The target is the bacterial very short patch repair protein.

Target sequence: MSRQGSRDTAPEVAVRKLLHAGGLRYRVNAPVIGMPRRTIDIVFPRARIAVFLDGCFWHGCPQHATSPKSNAEWWRAKLDKNMARDQETSEHLRAAGWTVLRFWEHIPAEEIAATVRAAVEHEKRVRGRPTQGGADG

Starting antibody Fv, with heavy (H:) and light (L:) chains each numbered sequentially: VH: EVQLVESGGGLVQPGGSLRLSCAASGFTTNYYRIHWVRQAPGKGLEWVASIFPLTGRTSYADSVKGRFTISADTSKNTAYLQMNSLRAEDTAVYYCARFPIIYDLGSGVTNPDYWGQGTLVTVSS VL: DIQMTQSPSSLSASVGDRVTITCRASQSIYNNLAWYQQKPGKAPKLLIYSASILQSGVPSRFSGSRSGTDFTLTISSLQPEDFATYYCQQDRHGQLTFGQGTKVEIK

Backbone model:
């Protein structure tokens, strides 16, 4: 099999380092329950937050996506297929009660990490109504 | 819905100071960069400054560096523009606008998508 | 620095006319260009982003295109509500640059 070129990219590593430095605990490259061939880049299981870092070339970023000079219709169809797959994955996760956050990889890692931290803190407040004693069932 | 409301404009003498506010409602500023853009009477749009409130990361146009400071208070869902050492050429309507960090599938908005109504700053003797 | 040169600075047109406005970037910006409409006393309204993608709720008579560093906004059949000033805008590293504007007036 070819190298794992779409995982552990430099932007993904940068975001994970910032999340870890900020005291957050997460899983990486976890399979989507019910779609085992699809994976979530960064997962917060207790908060039920799924984070995707989408590369601009393969995920159809309108600002940075370029079509090859030849076969433009073929490349458009391939990008549309990838975007449809991304939408299907997100809808599946949302229907299962997950919060799905998608970011383009060109967004600064500091901004992504800060946004993810804010979302995790929000979900902890909403889901668990935490008390200072940390009660759970 | 989504609203951005600027306030704090008014008449000020050259060399004076003003503080503008951009109050957001219908969305949390946590997920957006906030920009200030100004427009002098009869002139075009000029970008002034931006901030990402969660990190405090800022950038400024050269024309305002050292005189203006953008800031944000996420607990109040509000961004601010502190304007010092004001000059006649700072006379303008000041708009705030938001830029989404999280994108929705099927929408690739990568530019400011909502603007406030603006607040007028007049700098004259 | 990227400069955005917009032309014409103004034009006069009648309802039903086809109107074209151009914006030239001083260097390649790929598709990183937006078009805004501004009516007197109002905030700018986003029409087109990424050079050619129509913002939700914007009428289909508006379209955008790119050829290299040249960008065009076209209004296929001008309506009374389209008399306004139009700006192109690009974003580079969170810093925004606007064209000088094109005022579209009633003939």
């Amino acid at each position: 099999m070819s190298r794992q070129g779409s995982r552990d990219t430099a932007p993904e590593v940068a975001v994970r380092k910032l999340l870890h430095a900020g005291g957050l605990r997460y899983r990486v490259n976890a399979p989507v329950i019910g779609m085992p061939r699809r994976t979530i880049d960064i997962v917060f299981p207790r908060a039920r937050i799924a984070v995707f870092l989408d590369g601009c070339f393969w995920h159809g970023c309108p600002q940075h996506a370029t079509s090859p000079k030849s076969n433009a219709e073929w490349w458009r169809a391939k990008l549309d297929k990838n975007m449809a797959r991304d939408q299907e994955t997100s809808e599946h996760l949302r229907a299962a009660g997950w919060t799905v956050l998608r970011f383009w990889e060109h967004i600064p890692a500091e901004e992504i990490a800060a946004t993810v931290r804010a979302a995790v803190e929000h979900e902890k407040r909403v889901r668990g109504r935490p008390t200072q004693g940390g009660a759970d069932g | 819905e989504v609203q951005l409301v600027e306030s704090g404009g008014g008449l000020v003498q050259p060399g004076g100071s003003l503080r503008l506010s951009c109050a957001a409602s219908g969305f949390t500023t946590n997920y957006y960069r906030i920009h200030w853009v100004r427009q002098a009477p009869g002139k075009g749009l000029e970008w002034v400054a931006s901030i990402f409130p969660l990190t405090g990361r800022t950038s400024y146009a050269d024309s305002v560096k050292g005189r203006f400071t953008i800031s944000a208070d996420t607990s109040k869902n509000t961004a601010y523009l502190q304007m010092n050492s004001l000059r006649a050429e700072d006379t303008a309507v000041y708009y705030c606008a938001r830029f989404p960090i999280i994108y929705d599938l099927g929408s690739g908005v990568t530019n400011p998508d909502y603007w406030g109504q603006g607040t007028l700053v007049t700098v004259s003797s | 620095d990227i400069q955005m040169t917009q032309s014409p600075s103004s034009l006069s047109a009648s309802v039903g006319d086809r109107v074209t406005i151009t914006c030239r970037a001083s260097q390649s910006i790929y598709n990183n260009l937006a078009w805004y409409q501004q009516k007197p006393g109002k905030a700018p309204k986003l029409l087109i982003y990424s050079a050619s993608i129509l913002q939700s709720g914007v009428p289909s008579r508006f379209s955008g295109s790119r050829s290299g560093t040249d960008f065009t906004l076209t209004i296929s059949s001008l309506q009374p509500e389209d008399f306004a000033t139009y700006y192109c805008q690009q974003d580079r590293h969170g810093q925004l640059t606007f064209g000088q504007g094109t005022k579209v007036e009633i003939k």

All structures and outcomes here are computed from models of the binding interface, not measured.

The first step, H:F99→R/H:L105→S, is predicted to bind far more weakly than the starting design. Originally H:F99 rests on target I107, and H:L105 lies against target D86, Q87 and R102. The variant cannot be placed reliably. Losing two hydrophobic contacts is a plausible cause, though their effects cannot be separated.

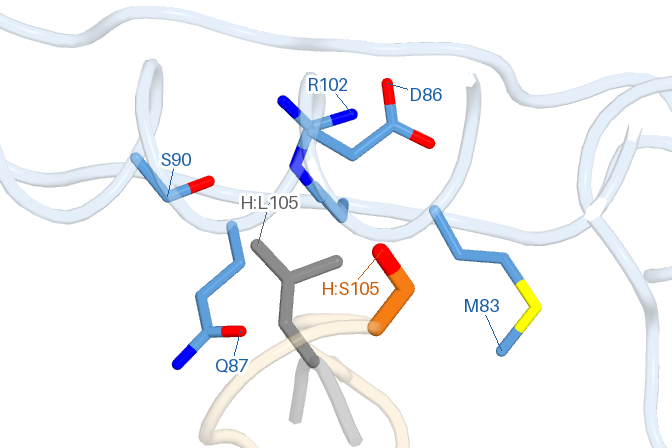
H:L105→S, with the old side chain gray, the new one orange, and target D86, Q87 and R102 among the blue residues. The close-ups each come from a single predicted structure, whose polar contacts are dashed; the text counts only contacts that most of the models share.

With H:L105→P/L:R92→Q, predicted binding is stronger, and this design becomes the running best. Proline keeps the leucine's contacts with target D86, Q87 and R102, and its ring may stiffen CDR-H3. Position L:92 makes no lasting contact in either form, but removing its charge could also contribute.

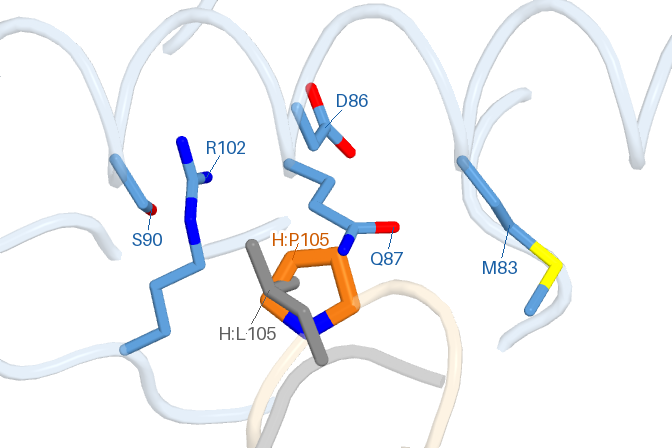
H:L105→P beside target D86, Q87 and R102.

The step H:I102→L/H:Y103→A/L:Y49→N/L:S50→V is expected to reduce affinity. H:Y103 lies against target R102, F103 and W104 and hydrogen-bonds to target D54. Alanine preserves a backbone hydrogen bond with R102 but cannot reach D54. Meanwhile, H:L102 loses target T115, L:V50 loses target P62, and a salt bridge from H:D104 to target R94 disappears. The missing tyrosine is a likely cause, but one of several.

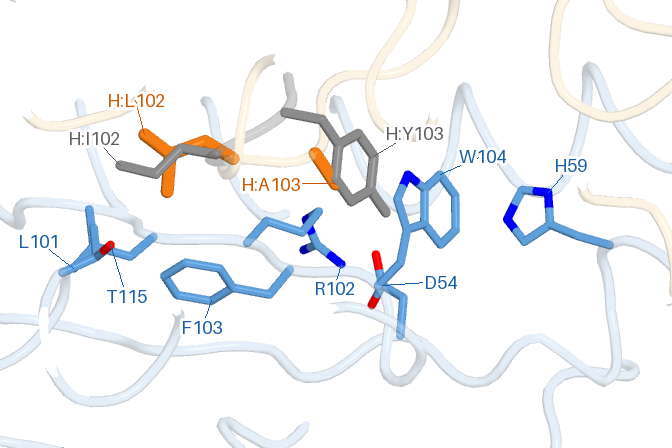
H:Y103→A/H:I102→L with target D54, L101 to W104, and T115.

H:F52→Y/H:L54→F is predicted to impair binding. The tyrosine trades contact with target E111 for a hydrogen bond to target T115, while H:54 moves along the target helix from A114 and A118 to A118 and A119. H:I102 also loses T115. The larger side chains may displace CDR-H2 enough to outweigh the new bond.

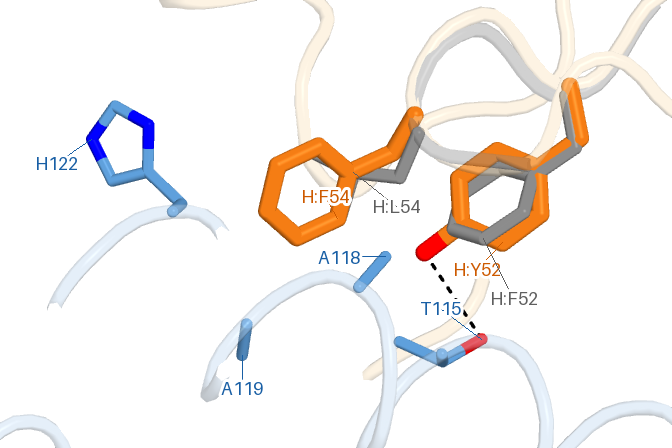
H:F52→Y/H:L54→F near target T115, A118 and A119, with the old binder laid onto the new pose.

For H:T55→V/H:I101→R/L:Y30→F/L:H93→Y, predicted binding is much weaker. H:I101 sits against target F103, whereas arginine finds no stable partner, and nearby H:F99 loses target I107. The ring at L:30 moves from target H64 to A65, and the other two positions remain peripheral. A charged group probably suits the hydrophobic F103 and I107 patch poorly.

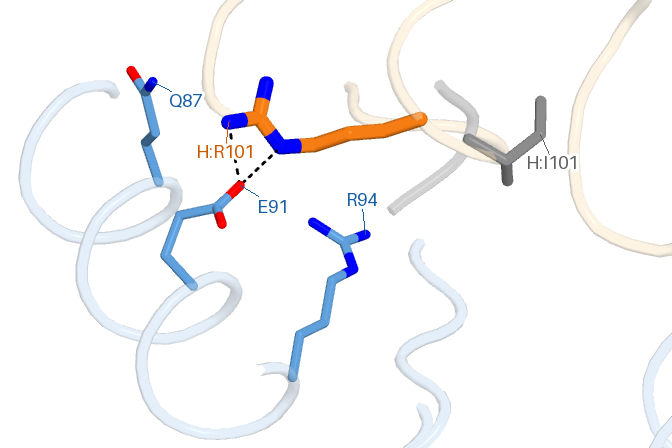
H:I101→R with target Q87, E91 and R94, the old binder overlaid on the new pose.

H:Y31→I/L:N32→Y leaves predicted affinity about the same, and the running best stands. Isoleucine meets target T115 as tyrosine does, suggesting that this contact needs no aromatic ring. As the pose shifts, L:32 exchanges target Q63 for H59 and H106, and contacts with target P62, H64 and A65 vanish. The gains and losses may cancel.

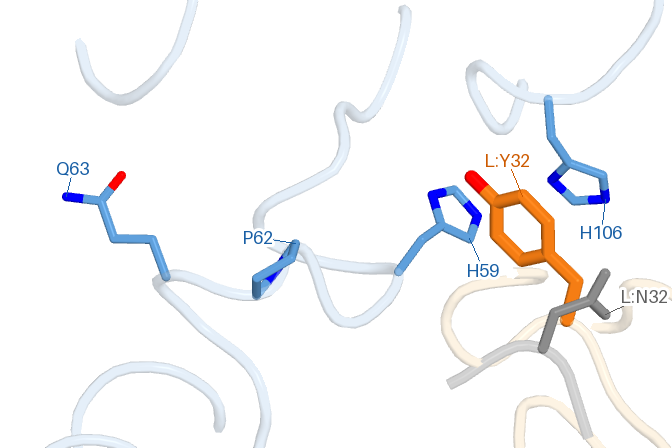
L:N32→Y among target H59, P62, Q63 and H106.

The design carrying H:I101→Y/H:G106→H/H:T110→V/L:I53→Y is predicted to bind far worse. In the running best, H:I101 contacts target F103 and H:T110 contacts target P62, while H:G106 and L:I53 only graze the surface. Three of the edits add considerable bulk, so crowding is possible, but there is no dependable model of the complex to confirm it.

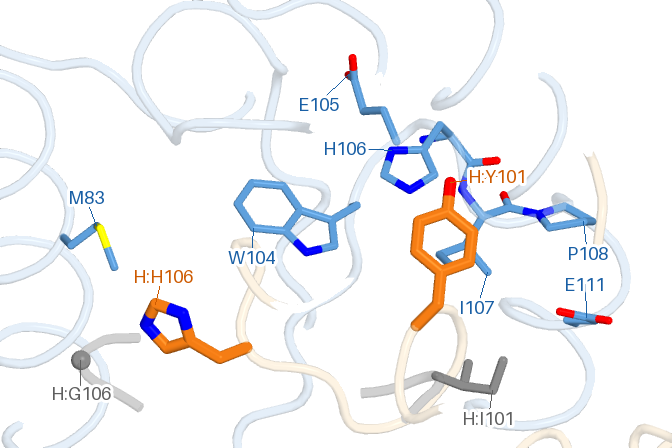
H:I101→Y/H:G106→H laid onto the earlier pose, near target M83, W104, I107 and E111.

H:L54→F/H:T110→I is expected to reduce affinity sharply. Phenylalanine keeps target A118 but gives up A114, H:110 switches from target P62 to Q63, and H:F99 comes away from target I107. Both designs with H:F54 thus fare poorly, which suggests that leucine fits these small alanines better, although neither isolates the edit.

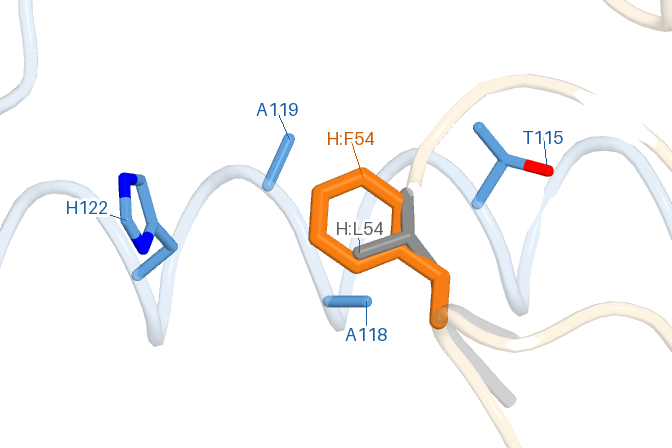
H:L54→F beside target T115, A118 and A119, with the old binder superposed on the new pose.

With H:P105→L/L:Y30→G, the antibody is predicted to bind more weakly. The restored leucine touches the same target residues as proline, D86, Q87 and R102, so the contacts reveal no difference there. Glycine loses the tyrosine's packing against target H64 and merely brushes Q63. Either that loss or a more flexible CDR-H3 could be responsible.

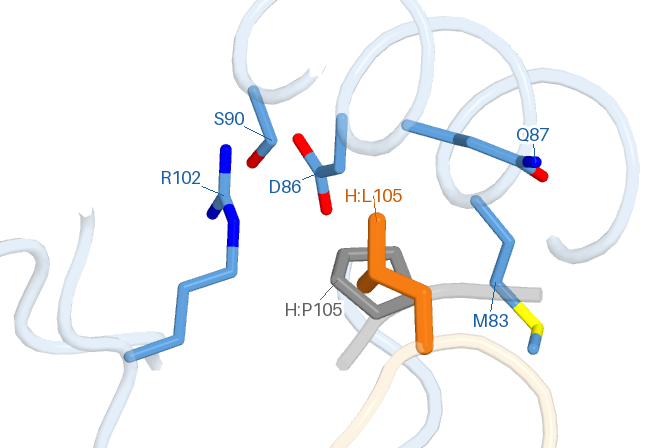
H:P105→L against target D86, Q87 and R102.

H:Y31→L/H:Y103→D is predicted to impair binding severely, and no convincing pose emerges. Since H:31 has already accommodated isoleucine against target T115, suspicion falls on H:103. Aspartate removes the ring that covers target R102 to W104 and could bring a negative charge near target D54, the tyrosine's hydrogen-bond partner.

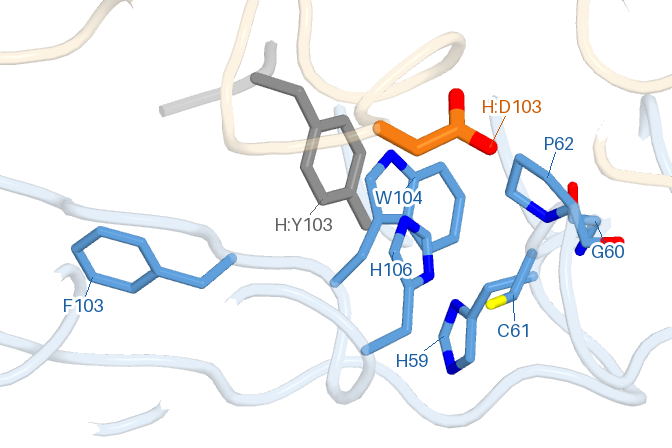
H:Y103→D laid onto the earlier pose, with target H59, F103, W104 and H106.

Predicted binding is far weaker for H:L54→D/L:Y30→K. The edits replace side chains that lie against target A114 and A118 and against target H64, respectively, and the variant's position is uncertain. Alanine methyl groups cannot compensate a carboxylate for lost water, so the aspartate is a plausible culprit, though the lysine may contribute.

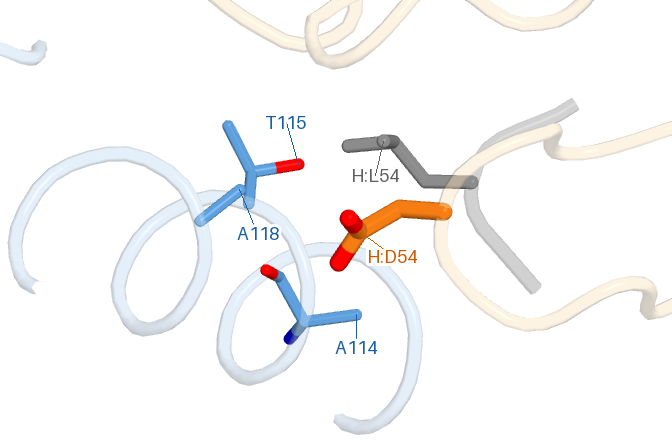
H:L54→D facing target A114, T115 and A118.

H:Y32→F/H:G106→A/H:V109→G/L:Y30→G is expected to enhance affinity, and all four edits enter the running best. Alanine settles against target Q87, which glycine only skims, while the other three new residues make no persistent contact. The pose shifts, giving up contacts along target P62 to A65. In exchange, H:I101 reaches target E111, L:N31 meets target W58, and L:N32 meets target H106. The benefit may come from this overall repositioning, and no single edit can claim it. It also shows that L:G30 can be tolerated, hinting that losing proline mattered in the earlier H:P105→L/L:Y30→G step.

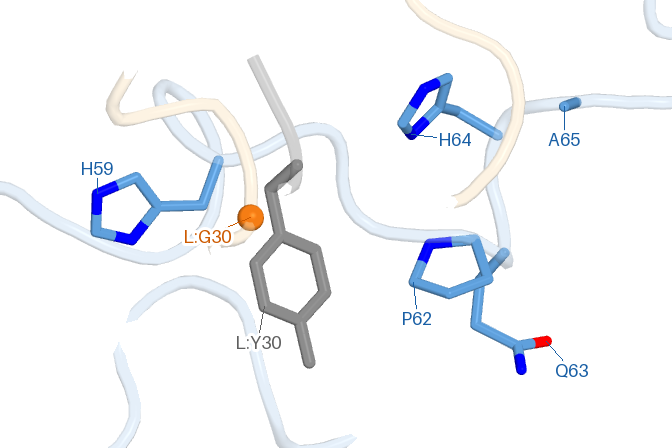
L:Y30→G near target H59 and P62 to A65.

The step H:T110→D/H:P112→G is predicted to bind worse. H:T110 now rests on target W104, and aspartate keeps that contact while adding a hydrogen bond to target H106. H:R57 also gains a salt bridge to target E111, but H:F99 loses target I107. Although H:112 has no regular contact, replacing proline with glycine may loosen the loop at a cost the new polar bonds do not repay.

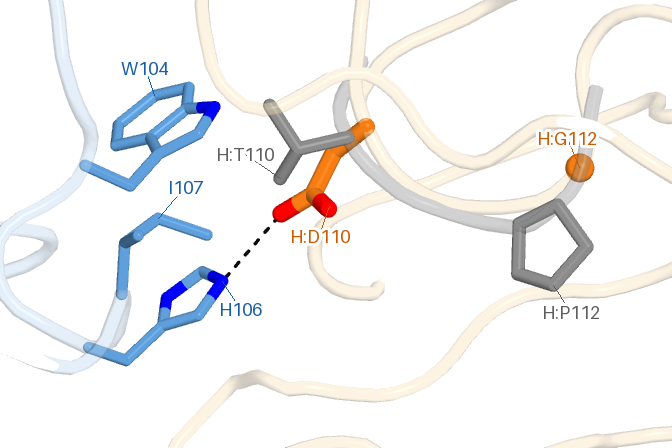
H:T110→D/H:P112→G with target W104, H106 and I107.

For H:F52→M/L:G30→T, predicted binding is weaker. Methionine still meets target E111, and threonine lightly touches target Q63 and H64. The pose moves, however, and despite some new contacts, H:F99 loses target I107 while H:I101 loses both I107 and E111. The rigid phenylalanine may help hold the heavy chain over this patch.

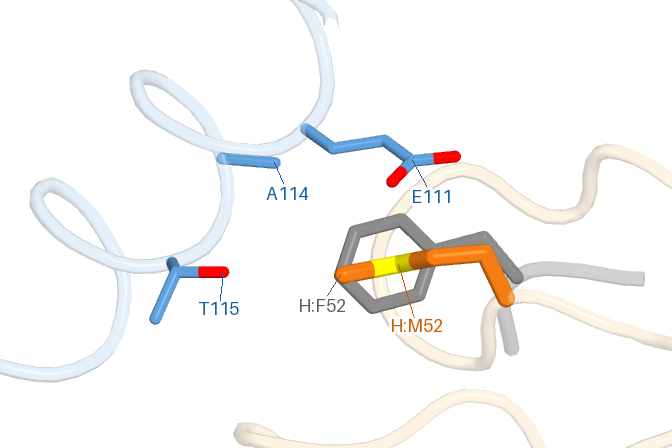
H:F52→M beside target E111, A114 and T115.

H:I101→W/H:D104→N is expected to reduce affinity greatly. H:I101 nestles among target F103, I107 and E111, whereas H:D104 has only marginal contact with target R94. The variant yields no trustworthy arrangement. Tryptophan may be too large for the site, consistent with the poor results for designs carrying arginine or tyrosine there, though the lost charge could matter too.

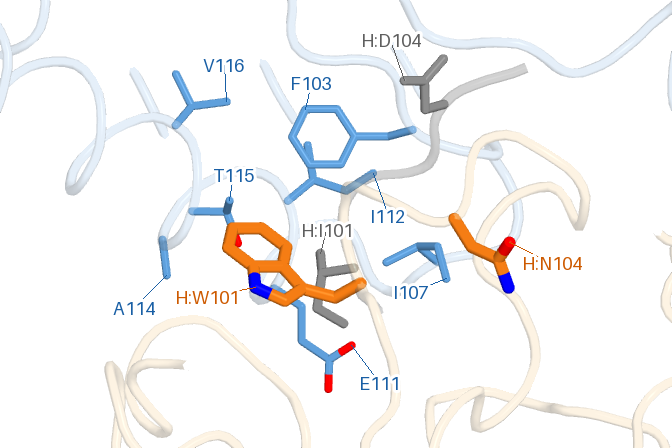
H:I101→W/H:D104→N laid onto the earlier pose, near target F103, I107, E111 and T115.

The overall best design carries H:Y32→F/H:L105→P/H:G106→A/H:V109→G/L:Y30→G/L:R92→Q. It is predicted to bind far more tightly than the starting design, with moderate confidence in the modelled interface.

Final sequence: VH: EVQLVESGGGLVQPGGSLRLSCAASGFTTNYFRIHWVRQAPGKGLEWVASIFPLTGRTSYADSVKGRFTISADTSKNTAYLQMNSLRAEDTAVYYCARFPIIYDPASGGTNPDYWGQGTLVTVSS VL: DIQMTQSPSSLSASVGDRVTITCRASQSIGNNLAWYQQKPGKAPKLLIYSASILQSGVPSRFSGSRSGTDFTLTISSLQPEDFATYYCQQDQHGQLTFGQGTKVEIK

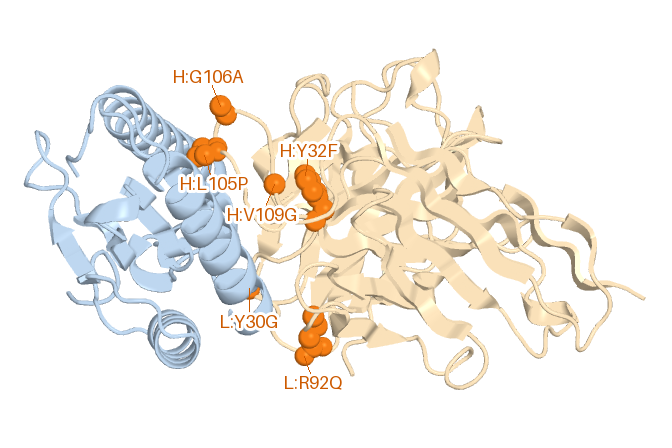
The final complex, with the target pale blue, the binder pale orange and the changed side chains as orange spheres.

The predictions favor a binder that lays CDR-H3 along the target strand from L101 to W104. Tyrosine at H:103 supplies ring packing, a hydrogen bond to target D54 and a backbone bond to target R102. Beside it, H:F99, H:I101 and H:I102 cover target I107, F103 and L101 with hydrophobic side chains. Compact proline and alanine at H:105 and H:106 appear to suit target D86 and Q87.

On the target helix from E111 to A118, the favored arrangement has H:R33 forming a salt bridge to E111, H:F52 packed against the same residue, tyrosine or isoleucine at H:31 on T115, and H:L54 over the alanines. The light chain completes the interface, with L:N31 and L:I53 on target W58 and L:N32 hydrogen-bonded to target H106.

Because the edits come in groups, these preferences remain inferences. The predictions argue against bulkier or charged residues at H:54 and H:101, against removing the rings at H:52, H:99 and H:103, and against gaining polar bonds at the expense of packing on target I107.